# Tuning a minibinder against a bacterial MarR-type protein

The target was a bacterial protein containing a MarR-type helix-turn-helix domain, and the binder was an 83-residue minibinder. All structures and binding outcomes here were computed, and none was measured by experiment.

Target sequence: MRKSRRTPAGDALTNLMLDLFRLNSLLLTAGDRLVAPLGLTSARWQILGAIVQVERPQPVAWLARDLGGNRQNVQRIVNDLHAEGLVAFEANPHHRRAQLVVLTDKGRRAFDAAMALQMPWVNSLSEGLAVKDLQTVHRIVAALRTKLESDVEAQT

Starting binder sequence: SEEEADRRAVAILEDAARNSPDPEVRRMAREIIEAYRAGRPAEVARLLGGNQLDAMLDGELTLEQRAELREFQLRQQERAFRQ

Folding the sequences together gives this model.
């Protein structure tokens, strides 16, 4: 009897996912090295970025969902950022116990400095890569993310 | 060798298990070590997966130690796929 086999698309996706795990690790390590002179890490930088991207301040639980991270771990980093003066907590009129996280002026300057370092680095890293190819990869990654987020919501 | 790299990663986790000022970090480090020694790479990969490793140990490790643990997590993922 023939065993079930992955389809050709399933095989290709399997290889892509293995490379995405490796790429993520390399990007986090490169980010750590890039922003170390600023007293930041890739994880701190990602949290600062998530705070910058929202139109309105959000609590830690929201930031953790956005980052795909564990709430307790994100809270730990946010507390470290607060102790260093990079973020502040504001009262949440909709939830007394879920304070809103905002950047301070120092936090904004730290994030801007990190982005200033990132610009030449990402320009160099992208040399020789066609813009259309990068856009295709981005579209495929976004589609996969949407599928997986729908699966998580269905299980909760 | 992978054995030498695993020993370095476990040493980092053992130090965290003993000396981290955060009791959740100590508990998680012990859990990861236990799973590793039990030969459960899928469980190790899950415990270190996502951004949990970086977030959990961010303030306690050098950038070199973080890179070591990221590579350890990748080895566990690969081992889990082979099982």
């Amino acid at each position: 009897m023939r065993k079930s086999r992955r389809t050709p698309a399933g095989d290709a996706l399997t290889n892509l996912m293995l490379d995405l795990f490796r790429l993520n690790s390399l990007l986090l390590t490169a980010g750590d090295r890039l922003v170390a002179p600023l007293g930041l890490t890739s994880a701190r930088w990602q949290i600062l970025g998530a705070i910058v991207q929202v139109e309105r301040p959000q609590p830690v639980a929201w930031l953790a969902r956005d980052l795909g991270g564990n709430r307790q771990n994100v809270q730990r980093i946010v507390n470290d950022l607060h102790a260093e003066g990079l973020v502040a907590f504001e009262a949440n009129p909709h939830h007394r116990r879920a304070q809103l996280v905002v950047l301070t002026d120092k936090g904004r300057r730290a994030f801007d400095a990190a982005m200033a370092l990132q610009m030449p680095w990402v320009n160099s890293l992208s040399e020789g890569l066609a813009v259309k190819d990068l856009q295709t990869v981005h579209r495929i990654v976004a589609a996969l993310r949407t599928k997986l987020e729908s699966d998580v919501e269905a299980q909760t | 060798s992978e054995e030498e790299a695993d020993r370095r990663a476990v040493a980092i986790l053992e130090d965290a298990a003993r000396n981290s000022p955060d009791p959740e970090v100590r508990r998680m480090a012990r859990e990861i070590i236990e799973a590793y020694r039990a030969g459960r790479p899928a469980e190790v990969a899950r415990l270190l997966g996502g951004n949990q490793l970086d977030a959990m140990l961010d303030g306690e490790l050098t950038l070199e130690q973080r890179a070591e643990l990221r590579e350890f997590q990748l080895r566990q993922q690969e081992r889990a796929f082979r099982q």

The starting design sat mainly on its fourth and fifth helices. Helix 5 lay along a target helix, with binder Phe81 against target Leu18 and Phe21, and binder Arg66 and Arg70 paired with target Asp32. On helix 4, binder Ala55 touched target Asn73 and Ile77, while binder Asp58 engaged target Thr41 and Arg44. From a loop, binder Asp22 reached target Arg76.

Each variant was made by mutating the current lead, the best binder so far, and was compared with it.

## Variant 1

Predicted affinity after changing arginine 70 to threonine and glutamate 78 to aspartate stood far below that of the starting design. Binder Arg70 had packed against target Ser25 and Leu28, hydrogen-bonded to Thr29 and formed a salt bridge with Asp32. Binder Glu78 had paired with target Arg22. The variant could not be placed reliably. Both replacements were shorter and may have fallen short of these partners.

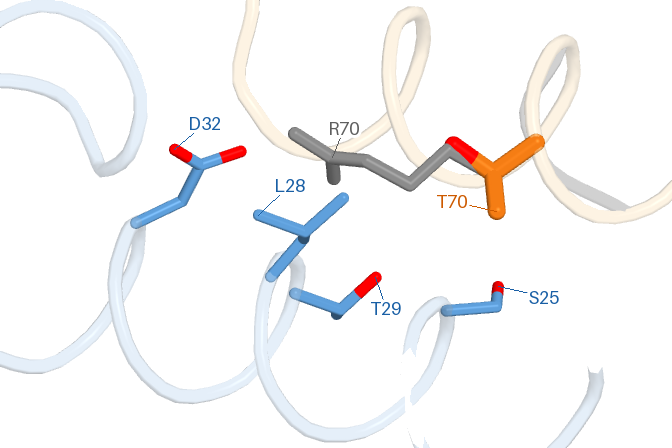
Arginine 70 to threonine, overlaid on the earlier pose near target Ser25, Leu28, Thr29 and Asp32, with the old side chain gray, the new one orange and target residues blue. Here and below, any dashes link polar atoms that lie close in one sampled model; some don't hold up in repeat predictions, and the text doesn't count them.

## Variant 2

Glutamate 78 to arginine, scored against the target, gave essentially no change in predicted affinity. The salt bridge to target Arg22 gave way to neighboring positive charges, and binder Asp58 lost its hydrogen bond to target Thr41. Tolerance of a charge reversal suggested that position 78 contributed little, making the loss of Arg70 the likelier problem in variant 1.

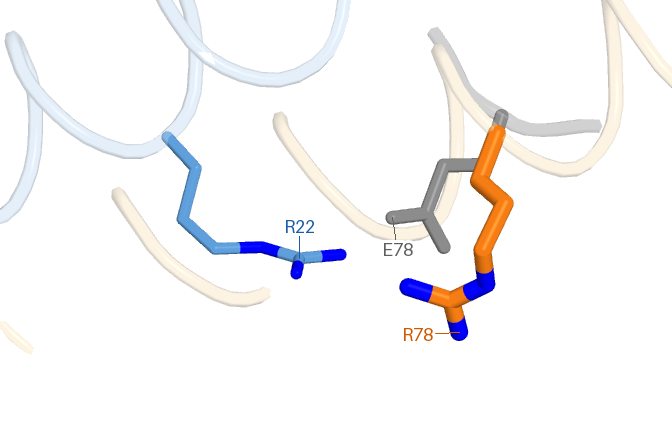
Glutamate 78 to arginine, beside target Arg22.

## Variant 3

Mutating arginine 66 to leucine and phenylalanine 81 to histidine greatly weakened predicted binding, leaving no dependable pose. Leucine could not reproduce the salt bridge to target Asp32, and histidine was a more polar partner for target Leu18 and Phe21. Either mutation could have been responsible.

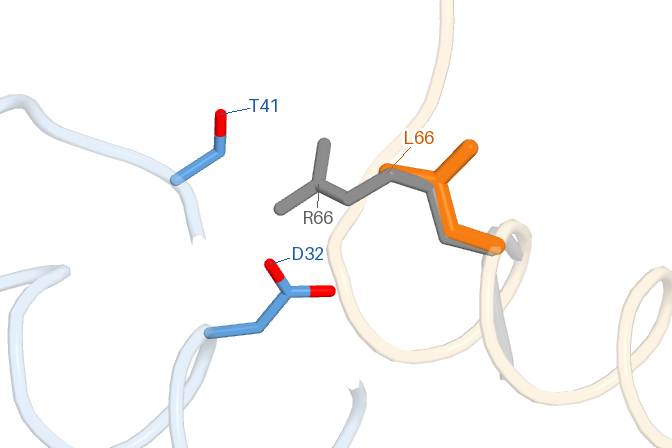
Arginine 66 to leucine, overlaid on the earlier pose near target Asp32 and Thr41.

## Variant 4

With aspartate 22 changed to glutamine and aspartate 54 to methionine, predicted affinity fell below that of the current lead. Binder Gln22 hydrogen-bonded to target Arg76 but lacked the charge for a salt bridge. On helix 4, Asp54 had only grazed target Leu28 and Ala43, and methionine found no lasting contact. The missing charge pair was a plausible cause.

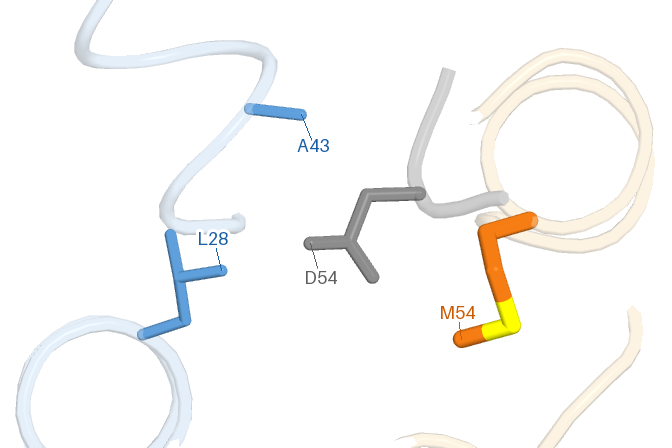
Aspartate 54 to methionine, near target Leu28 and Ala43.

## Variant 5

The variant combining alanine 55 to aspartate with methionine 56 to arginine showed a large loss in computed affinity, and its placement was uncertain. Binder Ala55 had rested on target Asn73 and Ile77, while Met56 had skimmed target Asn73 and Arg76. Burying an acid beside isoleucine could have been costly, as could bringing two arginines together.

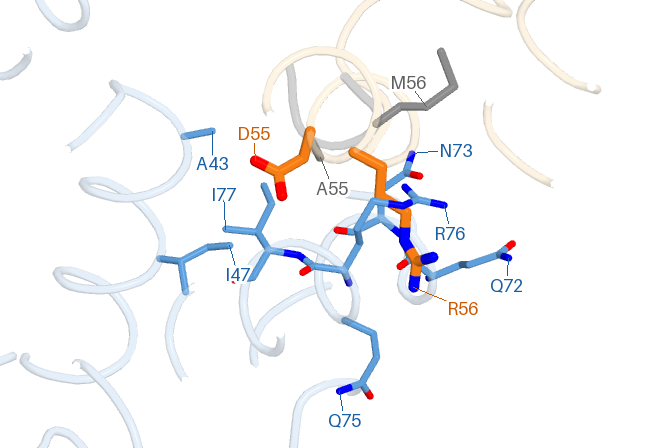
Alanine 55 to aspartate and methionine 56 to arginine, overlaid on the earlier pose near target Ala43, Asn73, Arg76 and Ile77.

## Variant 6

Changing methionine 56 to glutamine and arginine 70 to aspartate sharply weakened modelled binding, and no convincing complex emerged. Binder Met56 had little contact to lose. At position 70, however, an acid replaced the positive partner of target Asp32, probably turning attraction into repulsion.

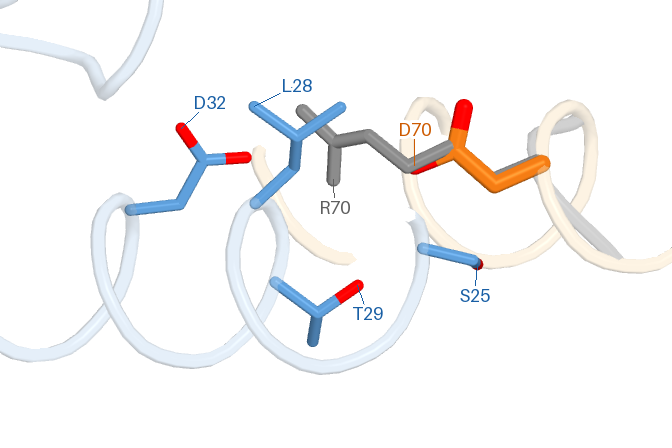
Arginine 70 to aspartate, overlaid on the earlier pose near target Ser25, Leu28, Thr29 and Asp32.

## Variant 7

Predicted affinity after mutating aspartate 22 to leucine and aspartate 54 to proline stood below that of the current lead. Binder Leu22 merely brushed target Arg76, and Pro54 brushed target Asn73. Proline often distorts helices, and the contacts around helix 4 shifted. The backbone of binder Leu53 and Ala55 hydrogen-bonded to target Asn73, and binder Met56 met target Arg76, but binder Asp58 let go of target Thr41 and Arg44. The new contacts apparently did not repay the lost salt bridges.

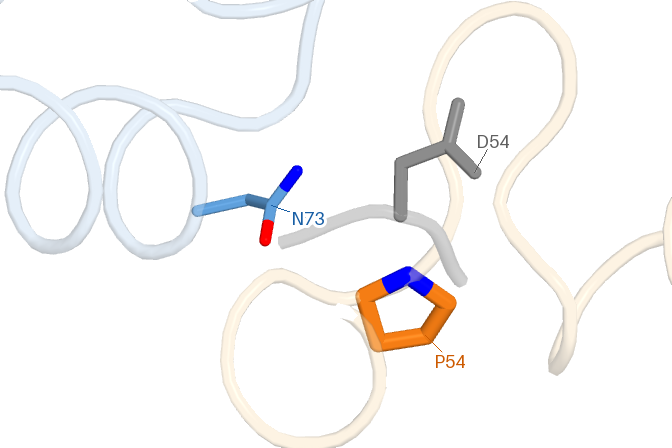
Aspartate 54 to proline, near target Asn73, with the old binder overlaid on the new pose.

## Variant 8

Scored against the target, glutamine 77 to arginine brought no real change in predicted affinity. Both side chains lay against target Phe21, probably through their methylene groups. Binder Gly50 and Gln52 gained hydrogen bonds around target Asn70 and Asn73, while those to target Thr29 and Thr41 disappeared, perhaps an even trade.

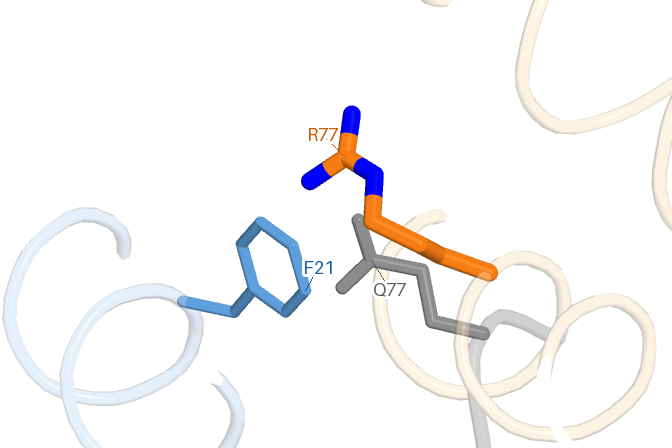
Glutamine 77 to arginine, against target Phe21.

## Variant 9

Mutating methionine 56 to glutamine and leucine 74 to valine strengthened predicted binding. Binder Gln56 packed against target Asn73, a polar neighbor that methionine had hardly reached. On helix 5, Val74 kept leucine's contact with target Arg22 but not with Ser25. Binder Ala67 now met target Thr29, and binder Phe81 reached target Met17, so the smaller valine may have let the helix settle closer. Neither mutation could be credited alone, and both were carried into the new lead.

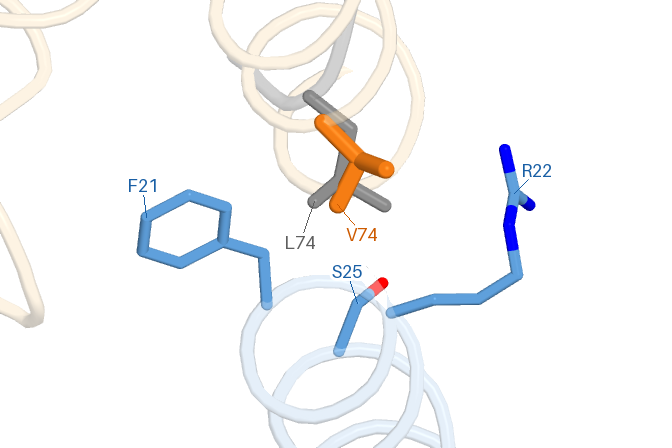
Leucine 74 to valine, near target Phe21, Arg22 and Ser25.

## Variant 10

After aspartate 54 was changed to alanine, computed affinity stood about level with that of the current lead. Only a glancing contact with target Leu28 was lost. This acid seemed dispensable, which pointed toward the loss of binder Asp22 in variants 4 and 7, although methionine and proline may have had costs of their own.

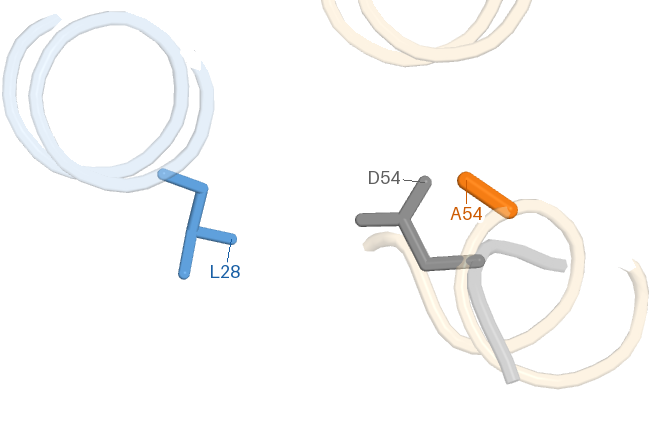
Aspartate 54 to alanine, near target Leu28.

## Variant 11

The phenylalanine 81 to tyrosine variant showed no appreciable change in predicted affinity. The binder's ring stayed against target Thr14 and Leu18 but left Met17 and Phe21. This largely nonpolar patch apparently accepted a hydroxyl without rewarding it.

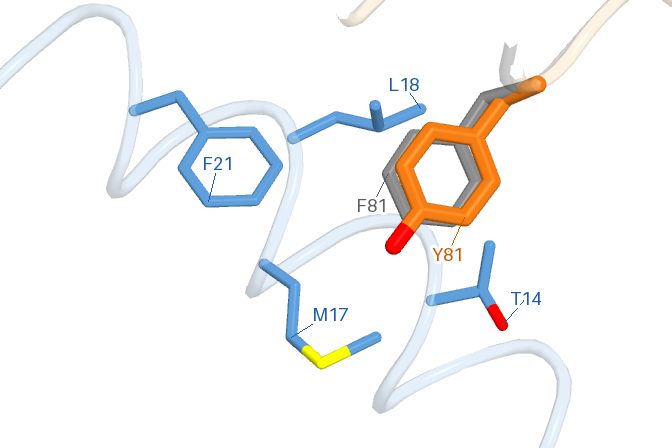
Phenylalanine 81 to tyrosine, near target Thr14, Met17, Leu18 and Phe21.

## Variant 12

Glutamate 24 to proline left predicted binding much as it was. On binder helix 2, the glutamate had scarcely reached target Gln72, and proline made no persistent contact. Binder Gln52 gained packing against target Asn73, without evident benefit.

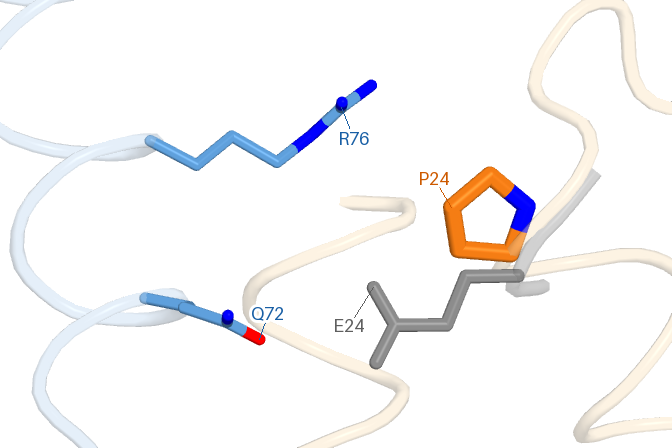
Glutamate 24 to proline, near target Gln72 and Arg76.

## Variant 13

Expected affinity after changing arginine 70 to leucine and glutamine 77 to leucine stood far below that of the current lead, with no trustworthy pose. Leucine might have suited target Phe21 at position 77, but at position 70 it could not bond to target Thr29 or Asp32. Nonpolar bulk seemed a poor substitute for that arginine.

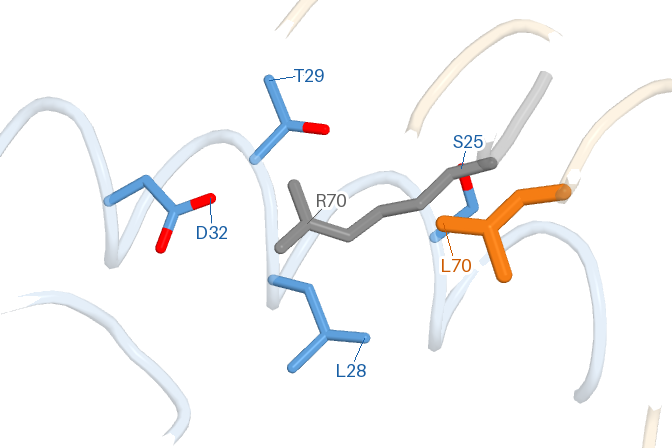
Arginine 70 to leucine, near target Ser25, Leu28, Thr29 and Asp32.

## Variant 14

Aspartate 58 to glutamate together with arginine 70 to leucine gave a large loss in predicted affinity and no settled binding mode. Position 58 kept the charge that had paired with target Arg44, whereas position 70 lost the one facing target Asp32. Every variant lacking binder Arg70 had fared this badly, implicating it strongly, though it was never mutated alone.

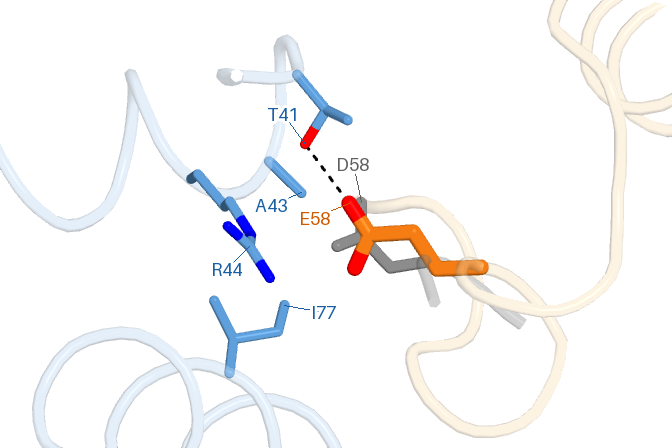
Aspartate 58 to glutamate, near target Thr41, Ala43, Arg44 and Ile77.

## Variant 15

Alanine 55 to tyrosine strengthened predicted binding. Alanine had reached only target Asn73 and Ile77. Tyrosine kept both, added packing against target Ala43, Leu67, Gly69 and Val74, and hydrogen-bonded to target Gln46. Binder Asn51 also bonded to the backbone of target Leu67, and binder Asp58 regained contact with target Ile77.

The ring appeared to fill a mostly nonpolar pocket with a polar partner for its hydroxyl, a setting that would also disfavor the aspartate of variant 5. This variant became the current lead.

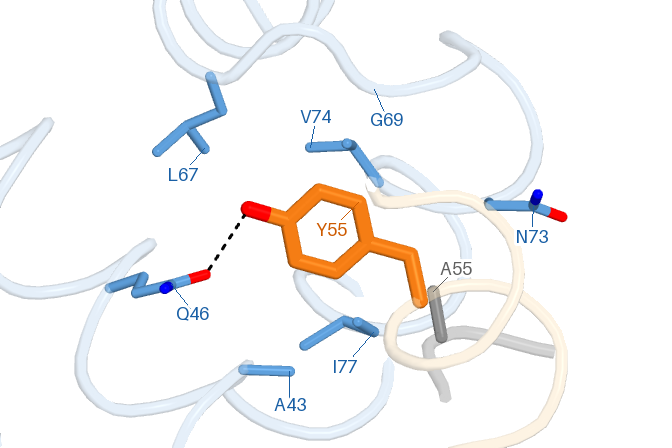
Alanine 55 to tyrosine, among target Ala43, Gln46, Leu67, Gly69, Asn73, Val74 and Ile77.

## Variant 16

With aspartate 58 changed to glutamate and phenylalanine 81 to leucine, modelled affinity stood roughly level with that of the current lead. Binder Glu58 preserved the bonds to target Thr41 and Arg44, remained near target Asp80 and lost contact with target Ile77. Binder Leu81 kept target Leu18 and exchanged Thr14 for Phe21, while binder Val74 and Glu78 added packing nearby. Glutamate's acceptance here further implicated the loss of Arg70 in variant 14.

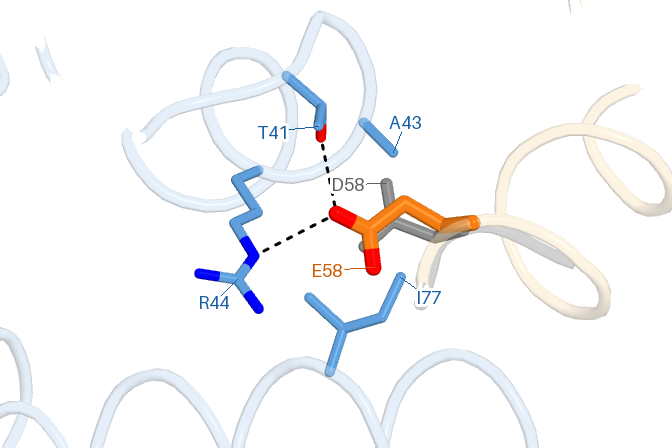
Aspartate 58 to glutamate, near target Thr41, Ala43, Arg44 and Ile77.

## Variant 17

Arginine 82 to tyrosine, scored against the target, produced no clear change in predicted affinity. Near the binder's C-terminus, arginine had made no stable contact, whereas tyrosine packed against target Leu18. The new contact may have been too exposed to matter.

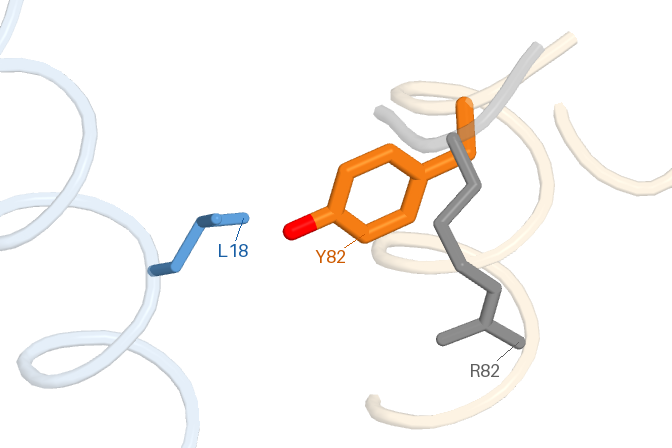
Arginine 82 to tyrosine, beside target Leu18.

## Variant 18

Glutamine 52 to threonine left computed binding essentially unchanged. The shorter side chain on helix 4 lost its hydrogen bond to target Asn73, and binder Tyr55 lost contact with target Gly69. Neither interaction appeared essential.

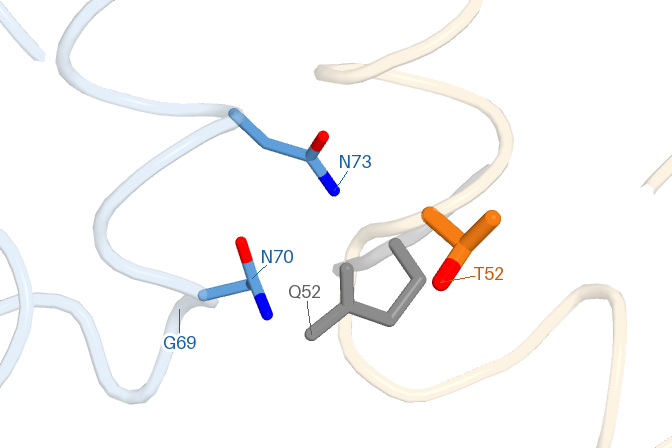
Glutamine 52 to threonine, near target Gly69, Asn70 and Asn73.

## What the target wants from a binder

The best design was variant 15, carrying alanine 55 to tyrosine, methionine 56 to glutamine and leucine 74 to valine. Its interface was confidently modelled, and its predicted binding was far stronger than that of the starting design.

Final binder sequence: SEEEADRRAVAILEDAARNSPDPEVRRMAREIIEAYRAGRPAEVARLLGGNQLDYQLDGELTLEQRAELREFQVRQQERAFRQ

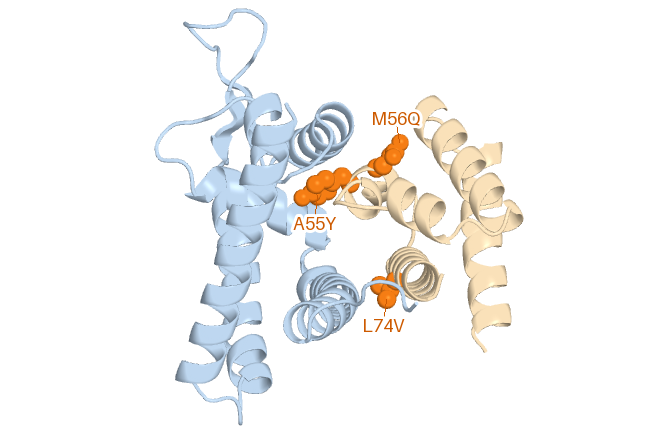
The final complex, with the target pale blue, the binder pale orange and side chains differing from the start shown as orange spheres.

The predictions favored arginine at binder position 70, lying across target Ser25 and Leu28 to reach Thr29 and Asp32, and tyrosine at position 55, filling the pocket beside target Gln46 and Ile77. Binder Gln56 and Val74 were favored as a pair. With less certainty, the predictions supported keeping binder Arg66 opposite target Asp32, binder Asp22 opposite target Arg76, and either acid at position 58 opposite target Arg44. Position 81 accepted phenylalanine, tyrosine or leucine against target Leu18, while the single mutations at binder positions 24, 52, 54, 77, 78 and 82 made little difference.

The main thing to avoid was replacing binder Arg70 with a short, acidic or nonpolar residue. Charges at positions 55 and 56, proline at 54 and histidine at 81 were also suspect, although each appeared only alongside another mutation.